# Antibody edits against a flavobacterial lipocalin-like protein

The target is a lipocalin-like domain-containing protein from Flavobacteriia, possibly a single domain of it. Its site spans strands and loops that mix aromatic and aliphatic side chains with glycines and acidic residues.

Target sequence: MKRILTLLLIGFLISSCSNDDDISNQIIGNWKLTEAKFYGIEGEGSIDYSDENIIYNFKANGILVVSGGDNAGYTNGEYEYFFGEDHLGGNTDPKVLLVKINNSKWTYDLTNKKMTLGQSYVDGPNLIFERK

Starting antibody Fv: VH: QVQLVQSGAEVKKPGASVKVSCKAFGYEFKYSTDHWVRQAPGQGLEWVGWIGIDDDKQNYAQKFQGRVTMTRDTSISTAYMELSRLRSDDTAVYYCARKDIFQPNLEIWGQGTMVTVSS VL: DIQMTQSPSSVSASVGDRVTIACRASESIGSFVNWYQQRPGKAPQLLIYAGSGAMSGVPSRFSGSGSGTDFTLTINSLQPEDFATYYCQQNSSSIMTFGGGTKLEIK

Predicted complex (target, then binder):
């Protein structure tokens, strides 16, 4: 019984460890903002930023540099960011992988080379990025 | 340093209208929603309505339907609330609150505008 | 309109006490509840969003919990600056509503 549990645990941990390493490196670098989507009760719609060349540069030192435009919520400049597990809501909720920028928490998804930072959980936008 | 500054106190007679303004300083709200909330003397908060990202989209509490109009002039960062056919029970402090759509937990309140309705 | 029933309407407490304020929605609203603090003569300030998210600068002694129809705001180890009136608000509907408020007074 202990051997079976140990083997299952080792196999599971090995898979989980490789995923964690990949995820922690995924956000670092230059991301072009392509779209903001709005949801819910205050309106639905989107803004196409493809032609605006707005760049979010997530540096390894925990600094986000925003450049290329002041029309996407965050003005051009530097912001502290955190990428990792934290509570999306209160401290009793499960921790999830998220991005925190200037004390704002954003849900994180990376699918098909598109990064989505989301605040639809508070009726805010989802910001959609492509790696540059 | 971010402020919403509201227009000054108003004294009105029953049946009149009032238009309250709410102007932002120190921060450019490119995409925002504006909420209007009132508080009668000694009473709780009462949501009046909001005007959304699209200037043609407003939502009003049922009791204000037909009497309130909310508008915005984004070129001067100013929102307006107009309340018509005033009654004595419309006497309240009227607050504006502006929410940045890109930072939904960035919410700034005006100082309030006292509207007194008396004959 | 969704009704928010807030209780108690007032509470007397001492510095250091734990205070719990309840809010009940007339229908399920997920976690779409905000909590506001209003000091006398001041505009309200948002404390808790999305049922449990704390605004920047809000002390850790404030916490929100609940989902569906039943929500609470808890203040652990009450401080002198916490004596104010507290309101819940639902933003699940495009027509938003406040609870009746809870006045927190020093004993």
């Amino acid at each position: 019984m202990k051997r079976i549990l140990t083997l299952l645990l080792i196999g599971f941990l090995i898979s989980s460890c490789s995923n964690d390493d990949d995820i922690s490196n995924q956000i670092i670098g230059n991301w072009k903002l392509t779209e903001a989507k709005f949801y819910g009760i205050e309106g639905e719609g989107s803004i196409d930023y493809s032609d605006e060349n707005i760049i979010y540069n997530f540096k390894a030192n925990g600094i986000l540099v925003v450049s290329g435009g002041d029309n996407a919520g965050y003005t051009n400049g530097e912001y502290e960011y955190f990428f990792g597990e934290d509570h999306l809501g209160g401290n009793t909720d499960p921790k999830v992988l998220l991005v925190k920028i200037n004390n704002s928490k954003w849900t994180y998804d990376l699918t098909n080379k598109k990064m989505t930072l989301g605040q639809s959980y508070v009726d805010g936008p989802n910001l959609i990025f492509e790696r540059k | 340093q971010v402020q919403l500054v509201q227009s000054g106190a108003e004294v009105k007679k029953p049946g009149a209208s009032v238009k309250v303004s709410c102007k932002a300083f120190g921060y450019e709200f490119k995409y925002s929603t504006d909420h209007w909330v009132r508080q009668a003397p000694g009473q709780g908060l009462e949501w009046v309505g909001w005007i959304g990202i699209d200037d043609d989209k407003q939502n009003y509490a049922q009791k204000f339907q037909g009497r309130v109009t909310m508008t915005r002039d984004t070129s001067i960062s100013t929102a307006y609330m107009e309340l018509s056919r005033l009654r004595s029970d419309d006497t309240a402090v009227y607050y504006c609150a502006r929410k940045d759509i890109f930072q939904p937990n960035l919410e700034i309140w005006g100082q309030g505008t006292m509207v007194t309705v008396s004959s | 309109d969704i009704q928010m029933t807030q209780s108690p309407s007032s509470v007397s407490a001492s510095v250091g006490d734990r205070v719990t304020i309840a809010c009940r929605a007339s229908e399920s609203i997920g976690s779409f509840v905000n909590w506001y603090q209003q000091r006398p003569g001041k505009a309200p300030q948002l404390l808790i969003y999305a049922g449990s998210g704390a605004m920047s600068g809000v002390p850790s002694r404030f916490s929100g919990s609940g989902s569906g129809t039943d929500f609470t705001l808890t203040i652990n180890s009450l401080q002198p600056e916490d004596f104010a009136t507290y309101y819940c608000q639902q933003n699940s509907s495009s027509i938003m509503t406040f609870g009746g408020g809870t006045k927190l007074e020093i004993k």

All structures and binding outcomes here are computed rather than measured. H: and L: mark the binder's heavy and light chains, numbered sequentially along each; target residues have no prefix. Each mutant is made from, and compared with, the best design so far, called the parent.

Initially, E42 forms a salt bridge with H:K99 and a hydrogen bond with H:H35, while H:T33, H:W50 and L:M96 surround it. CDR-H3 also lies against F38, G73 and P125, and the light chain covers Y121 and V122.

## H:K30S, H:F102Y and H:Q103S

The mutant carrying H:K30S, H:F102Y and H:Q103S ranks worse. In the parent, H:K30 meets N71, H:Q103 grazes G73 and Y74, and H:F102 of CDR-H3 sits among A36, A72, G73, P125 and L127. A tyrosine hydroxyl may suit that nonpolar patch poorly, but the mutant cannot be placed reliably enough to tell.

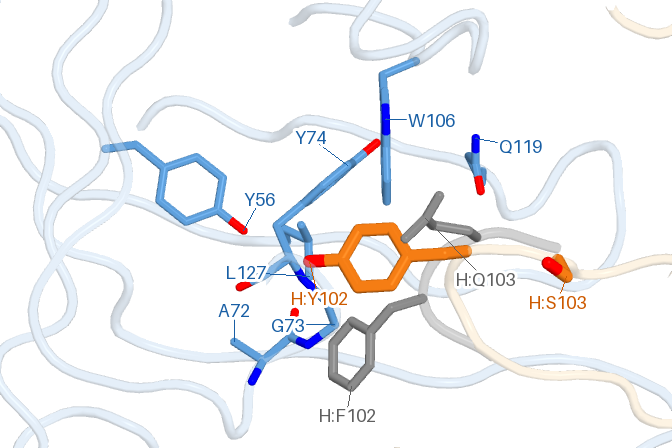
H:F102Y and H:Q103S overlaid on the parent's pose near A72, G73 and L127, with old side chains gray, new ones orange and target residues blue. These views use one predicted model apiece and draw its polar contacts as dashes; some don't hold up in repeat predictions, and the text doesn't count them.

## L:S92L and L:M96W

With L:S92L and L:M96W in CDR-L3, computed binding goes down. The original methionine rests against I41 and E42, while the serine only brushes I41. Bulkier side chains might crowd this target loop, though their new contacts are uncertain.

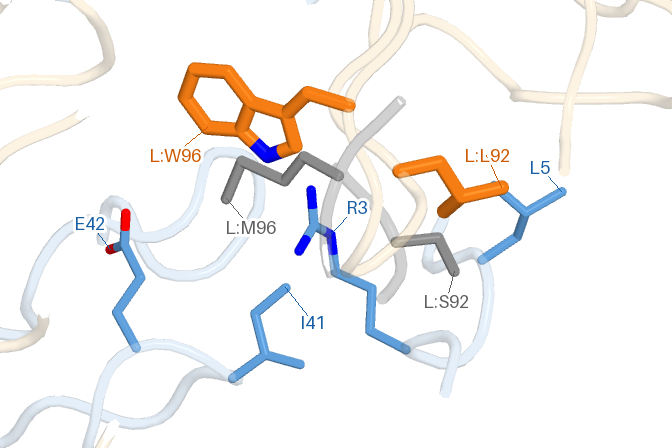
L:S92L and L:M96W, shown with I41 and E42.

## H:I101F, L:S31L and L:F32N

Predicted affinity rises sharply with H:I101F, L:S31L and L:F32N, and this mutant becomes the parent. H:F101 keeps isoleucine's contact with F38 and also reaches E42. In CDR-L1, L:L31 meets G89 and Y121 where serine had no stable partner, and position L:32 trades Y121 for V122.

The binder shifts, giving H:F102 a backbone hydrogen bond to G73 and breaking the H:K99 salt bridge. Broader nonpolar packing plausibly helps, but no single edit can take the credit.

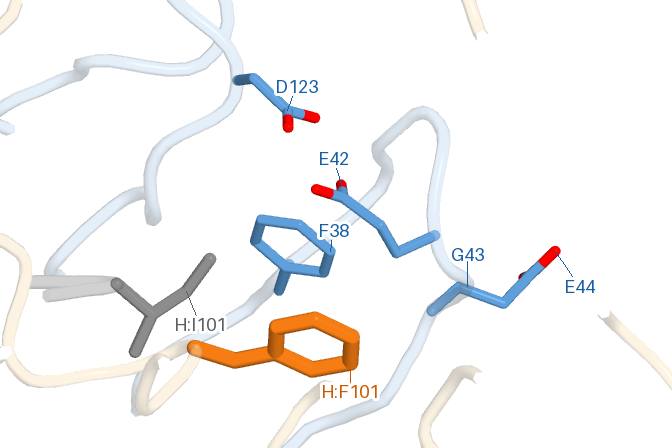
H:I101F beside F38, E42 and G43.

## H:W50H and H:K99Q

H:W50H with H:K99Q is far less likely to bind, by the model. The parent's CDR-H2 tryptophan lies against I41 and E42, whereas H:K99 by now only skims D123. No dependable pose emerges, so loss of the broad indole surface and loss of the positive charge both remain possible causes.

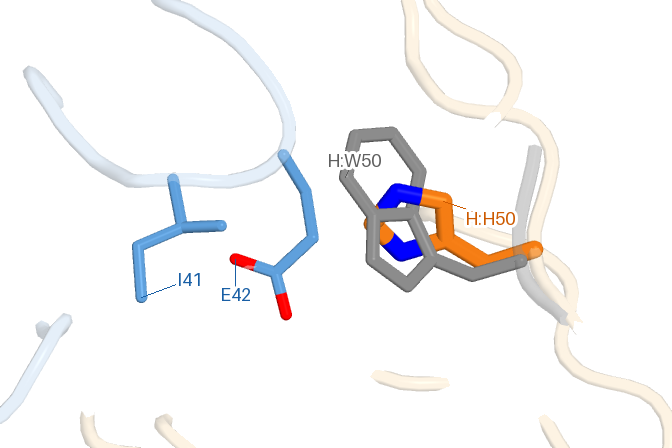
H:W50H overlaid on the parent's pose beside I41 and E42.

## L:N32L and L:S52D

Predicted affinity falls with L:N32L and L:S52D. Leucine contacts V122 just as asparagine does. In CDR-L2, aspartate exchanges serine's hydrogen bond to the N103 backbone for a salt bridge with K105, and framework L:S67 loses G89 and G90. The new charge pair may not repay those losses.

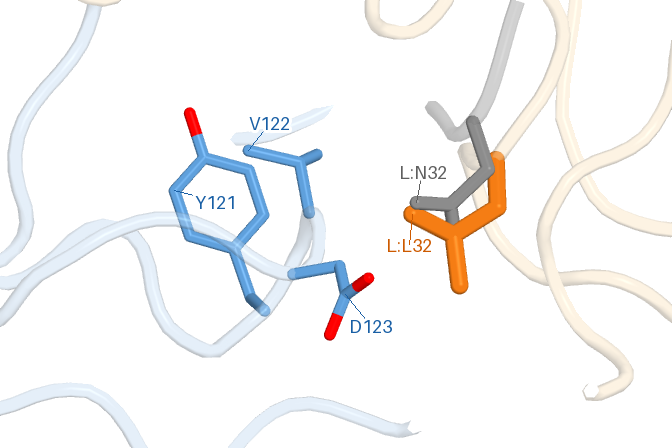
L:N32L near Y121, V122 and D123.

## H:Y31Q and H:G52K

Together, H:Y31Q and H:G52K rank far worse. Glutamine preserves the CDR-H1 contact with I47, and lysine, replacing a glycine close to E42, makes only glancing contact with F38 and E42. The binder moves, separating H:F101 from E42 and H:F102 from A36. The long lysine may be hard to accommodate, although its effect is not isolated.

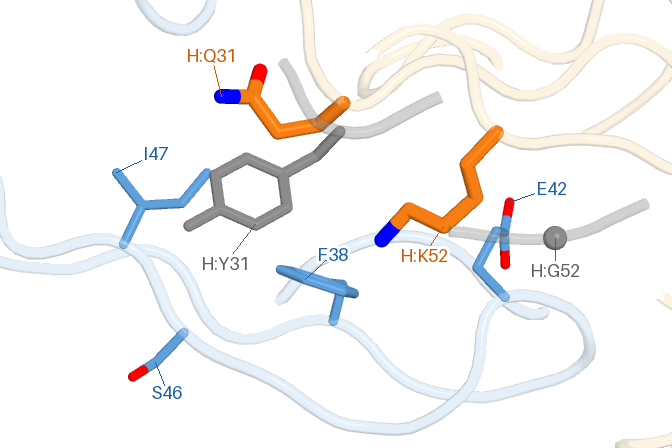
H:Y31Q and H:G52K with F38, E42 and I47.

## H:P104V and L:S92Y

Computed binding goes up with H:P104V and L:S92Y, and both are carried forward. Proline lies against W106 and P125; valine keeps W106, adds G73 and Y74, and forms a backbone hydrogen bond with G73. Unlike proline, valine has a backbone NH to donate. L:Y92 remains as marginal to I41 as the serine, so the heavy-chain edit seems the likelier contributor, though neither is tested alone.

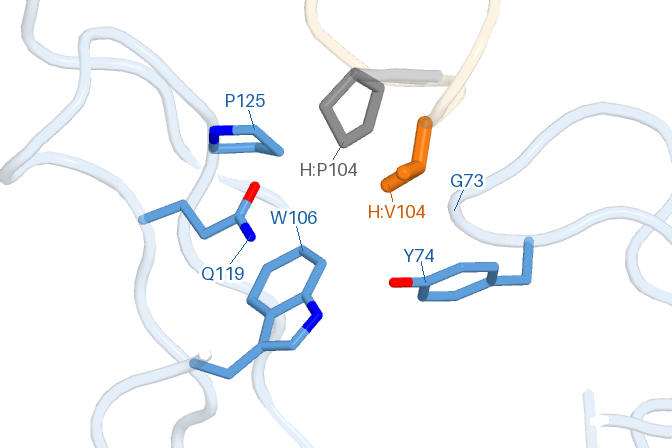
H:P104V among G73, Y74, W106 and P125.

## H:F101V and H:Q103H

H:F101V plus H:Q103H makes predicted affinity fall steeply. The smaller valine retains F38 but not E42, and histidine gives up glutamine's contact with N71. H:I53 also loses F38 and its backbone bond to E42, suggesting that these CDR-H3 changes unsettle CDR-H2.

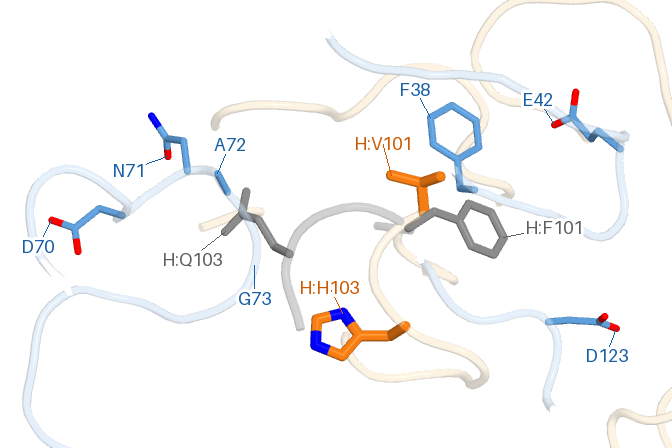
H:F101V and H:Q103H with F38, E42 and N71.

## H:H35K

The single CDR-H1 edit H:H35K ranks far worse. Histidine only brushes E42 in this parent, and lysine finds no lasting partner, despite that nearby acid. The pose changes and H:F102 loses A36, K37 and F38. Histidine may therefore matter mainly by supporting the surrounding loops.

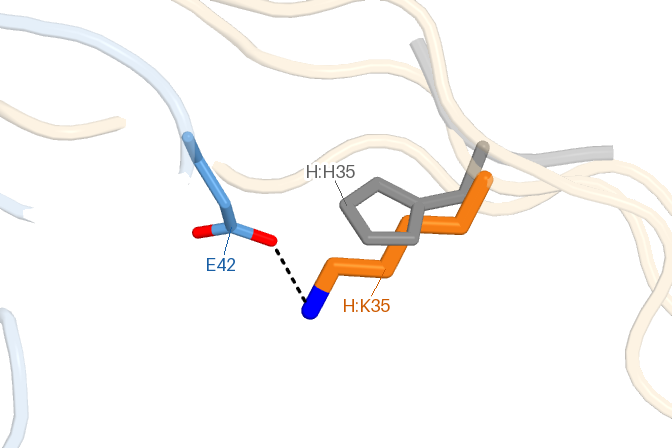
H:H35K shown with E42.

## H:I53N and L:G53S

Computed binding drops a long way with H:I53N and L:G53S. Asparagine loses both isoleucine's packing against F38 and its backbone bond to E42. Serine, like glycine, stays at the fringe of N103 and S104. The binder repositions and H:F101 leaves E42, possibly because a polar residue suits the F38 surface poorly.

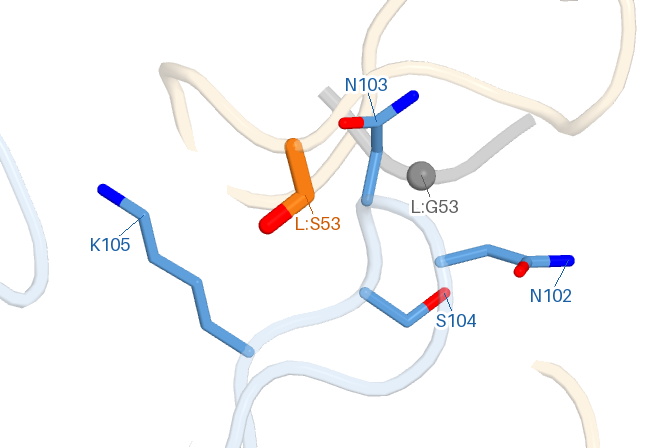
L:G53S alongside N102, N103, S104 and K105.

## H:G52H

H:G52H is less likely to bind, by the model. Where glycine hardly reaches E42, histidine presses against it and hydrogen-bonds to its backbone. Meanwhile H:W50 loses I41, and H:I53 loses F38 and its bond to E42. The ring may be too bulky for this part of CDR-H2.

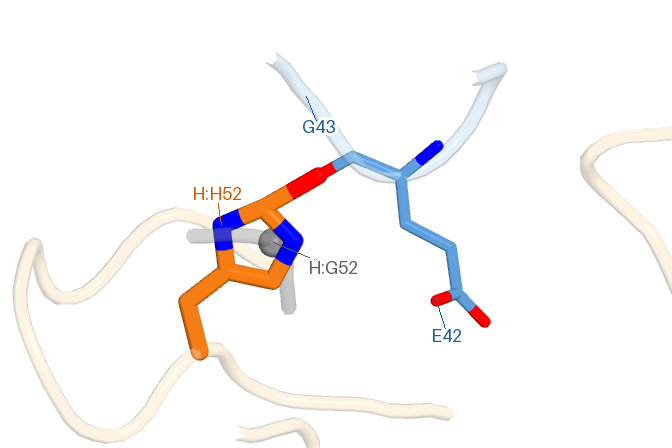
H:G52H next to E42 and G43.

## H:G52N

H:G52N is more likely to bind, by the model, and becomes the parent. Asparagine also bonds to the E42 backbone and gives up the same H:W50 and H:I53 contacts as histidine. Here, however, H:K99 regains its salt bridge with E42, H:F101 adds G43 and H:Y31 adds G45. A compact amide apparently supplies the hydrogen bond while letting its neighbors close in.

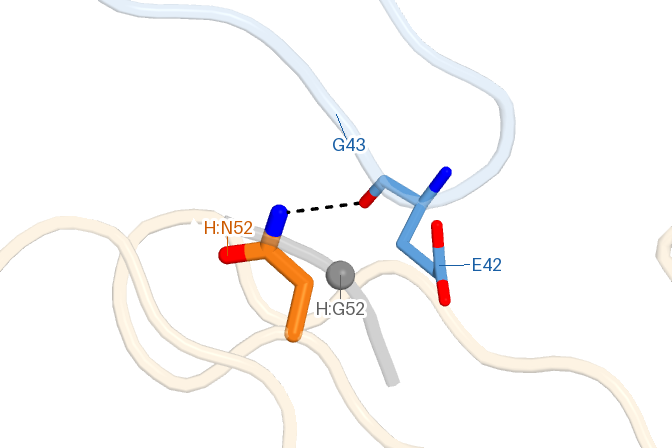
H:G52N next to E42 and G43.

## H:Q103R

With H:Q103R, predicted affinity falls sharply. Glutamine rests against N71, whereas arginine makes no consistent contact. In the altered pose, H:N52 loses its E42 bond and H:F101 leaves E42 and G43. The longer, charged side chain probably fits poorly beside N71, disturbing the wider interface.

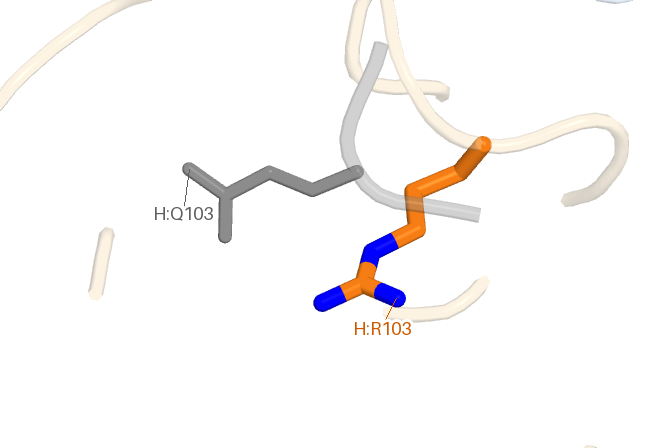
H:Q103R with the parent overlaid on the mutant's pose and no target residue near enough to draw.

## H:N105G and L:S52D

The pair H:N105G and L:S52D ranks worse. Glycine removes CDR-H3 contact with Y74 and hydrogen bonds to T75 and Y79. Aspartate again swaps the N103 backbone bond for a K105 salt bridge. The binder shifts, and H:N52 and H:F101 lose their hold on E42; either edit could be responsible.

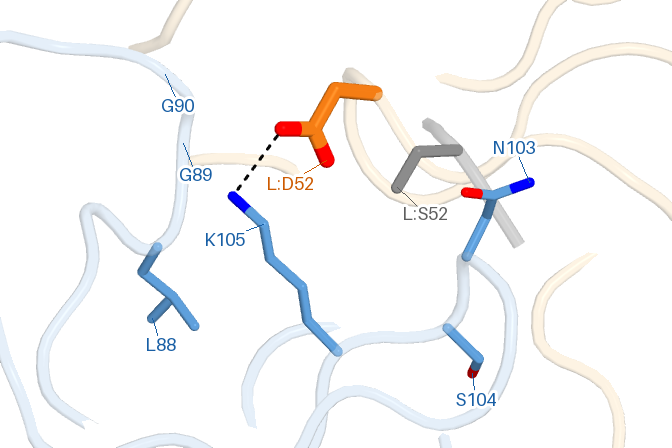
L:S52D with N103, K105 and the loop from L88 to G90.

## H:W50K, H:Q103L and L:L31N

Computed binding goes far down with H:W50K, H:Q103L and L:L31N. The parent's residues contact E42, N71 and Y121, respectively. Changing the polarity at these separate patches may be too disruptive, but the mutant's placement is too uncertain for contacts to explain the result.

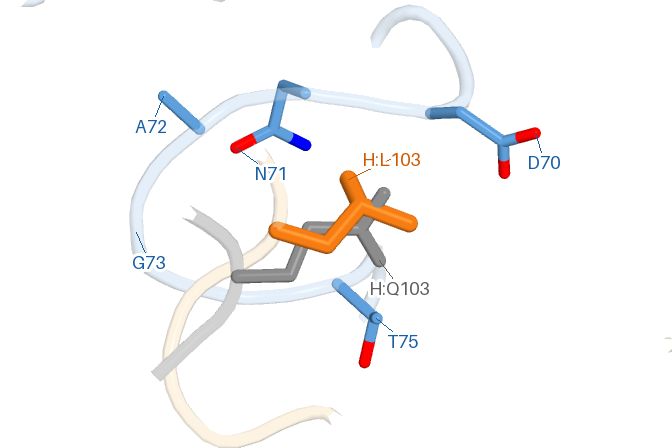
H:Q103L overlaid on the parent's pose near D70, N71 and A72.

## The resulting design

The best design is the H:G52N mutant, which also carries H:I101F, H:P104V, L:S31L, L:F32N and L:S92Y. It ranks far better than the start, and its interface is predicted with moderate confidence.

Final sequence: VH: QVQLVQSGAEVKKPGASVKVSCKAFGYEFKYSTDHWVRQAPGQGLEWVGWINIDDDKQNYAQKFQGRVTMTRDTSISTAYMELSRLRSDDTAVYYCARKDFFQVNLEIWGQGTMVTVSS VL: DIQMTQSPSSVSASVGDRVTIACRASESIGLNVNWYQQRPGKAPQLLIYAGSGAMSGVPSRFSGSGSGTDFTLTINSLQPEDFATYYCQQNYSSIMTFGGGTKLEIK

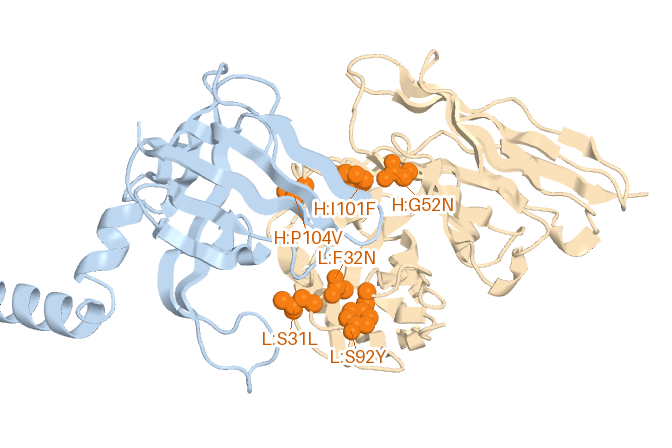
The whole final complex, with the target pale blue, the binder pale orange and side chains that differ from the start as orange spheres.

## What this target wants from a binder

The predictions favor an interface centered on CDR-H3, with phenylalanines at H:101 against F38 and at H:102 among A36, A72 and P125. They favor glutamine at H:103 beside N71, valine at H:104 with its backbone bonded to G73, and an amide at H:105 for T75 and Y79.

Around E42, the preferred set is aromatic H:W50, compact polar H:N52 and positive H:K99, which also pairs with D123. On the light chain, it is nonpolar L:L31 against Y121, L:N32 against V122 and small L:S52 at the N103 backbone. Several of these preferences rest on combined edits.

Single edits argue against histidine at H:52, lysine at H:35 and arginine at H:103. Combined edits also caution against replacing H:W50, shrinking H:F101, or placing lysine at H:52 or aspartate at L:52. A new hydrogen bond or salt bridge does not by itself ensure higher predicted affinity; the surrounding contacts have to be weighed with it.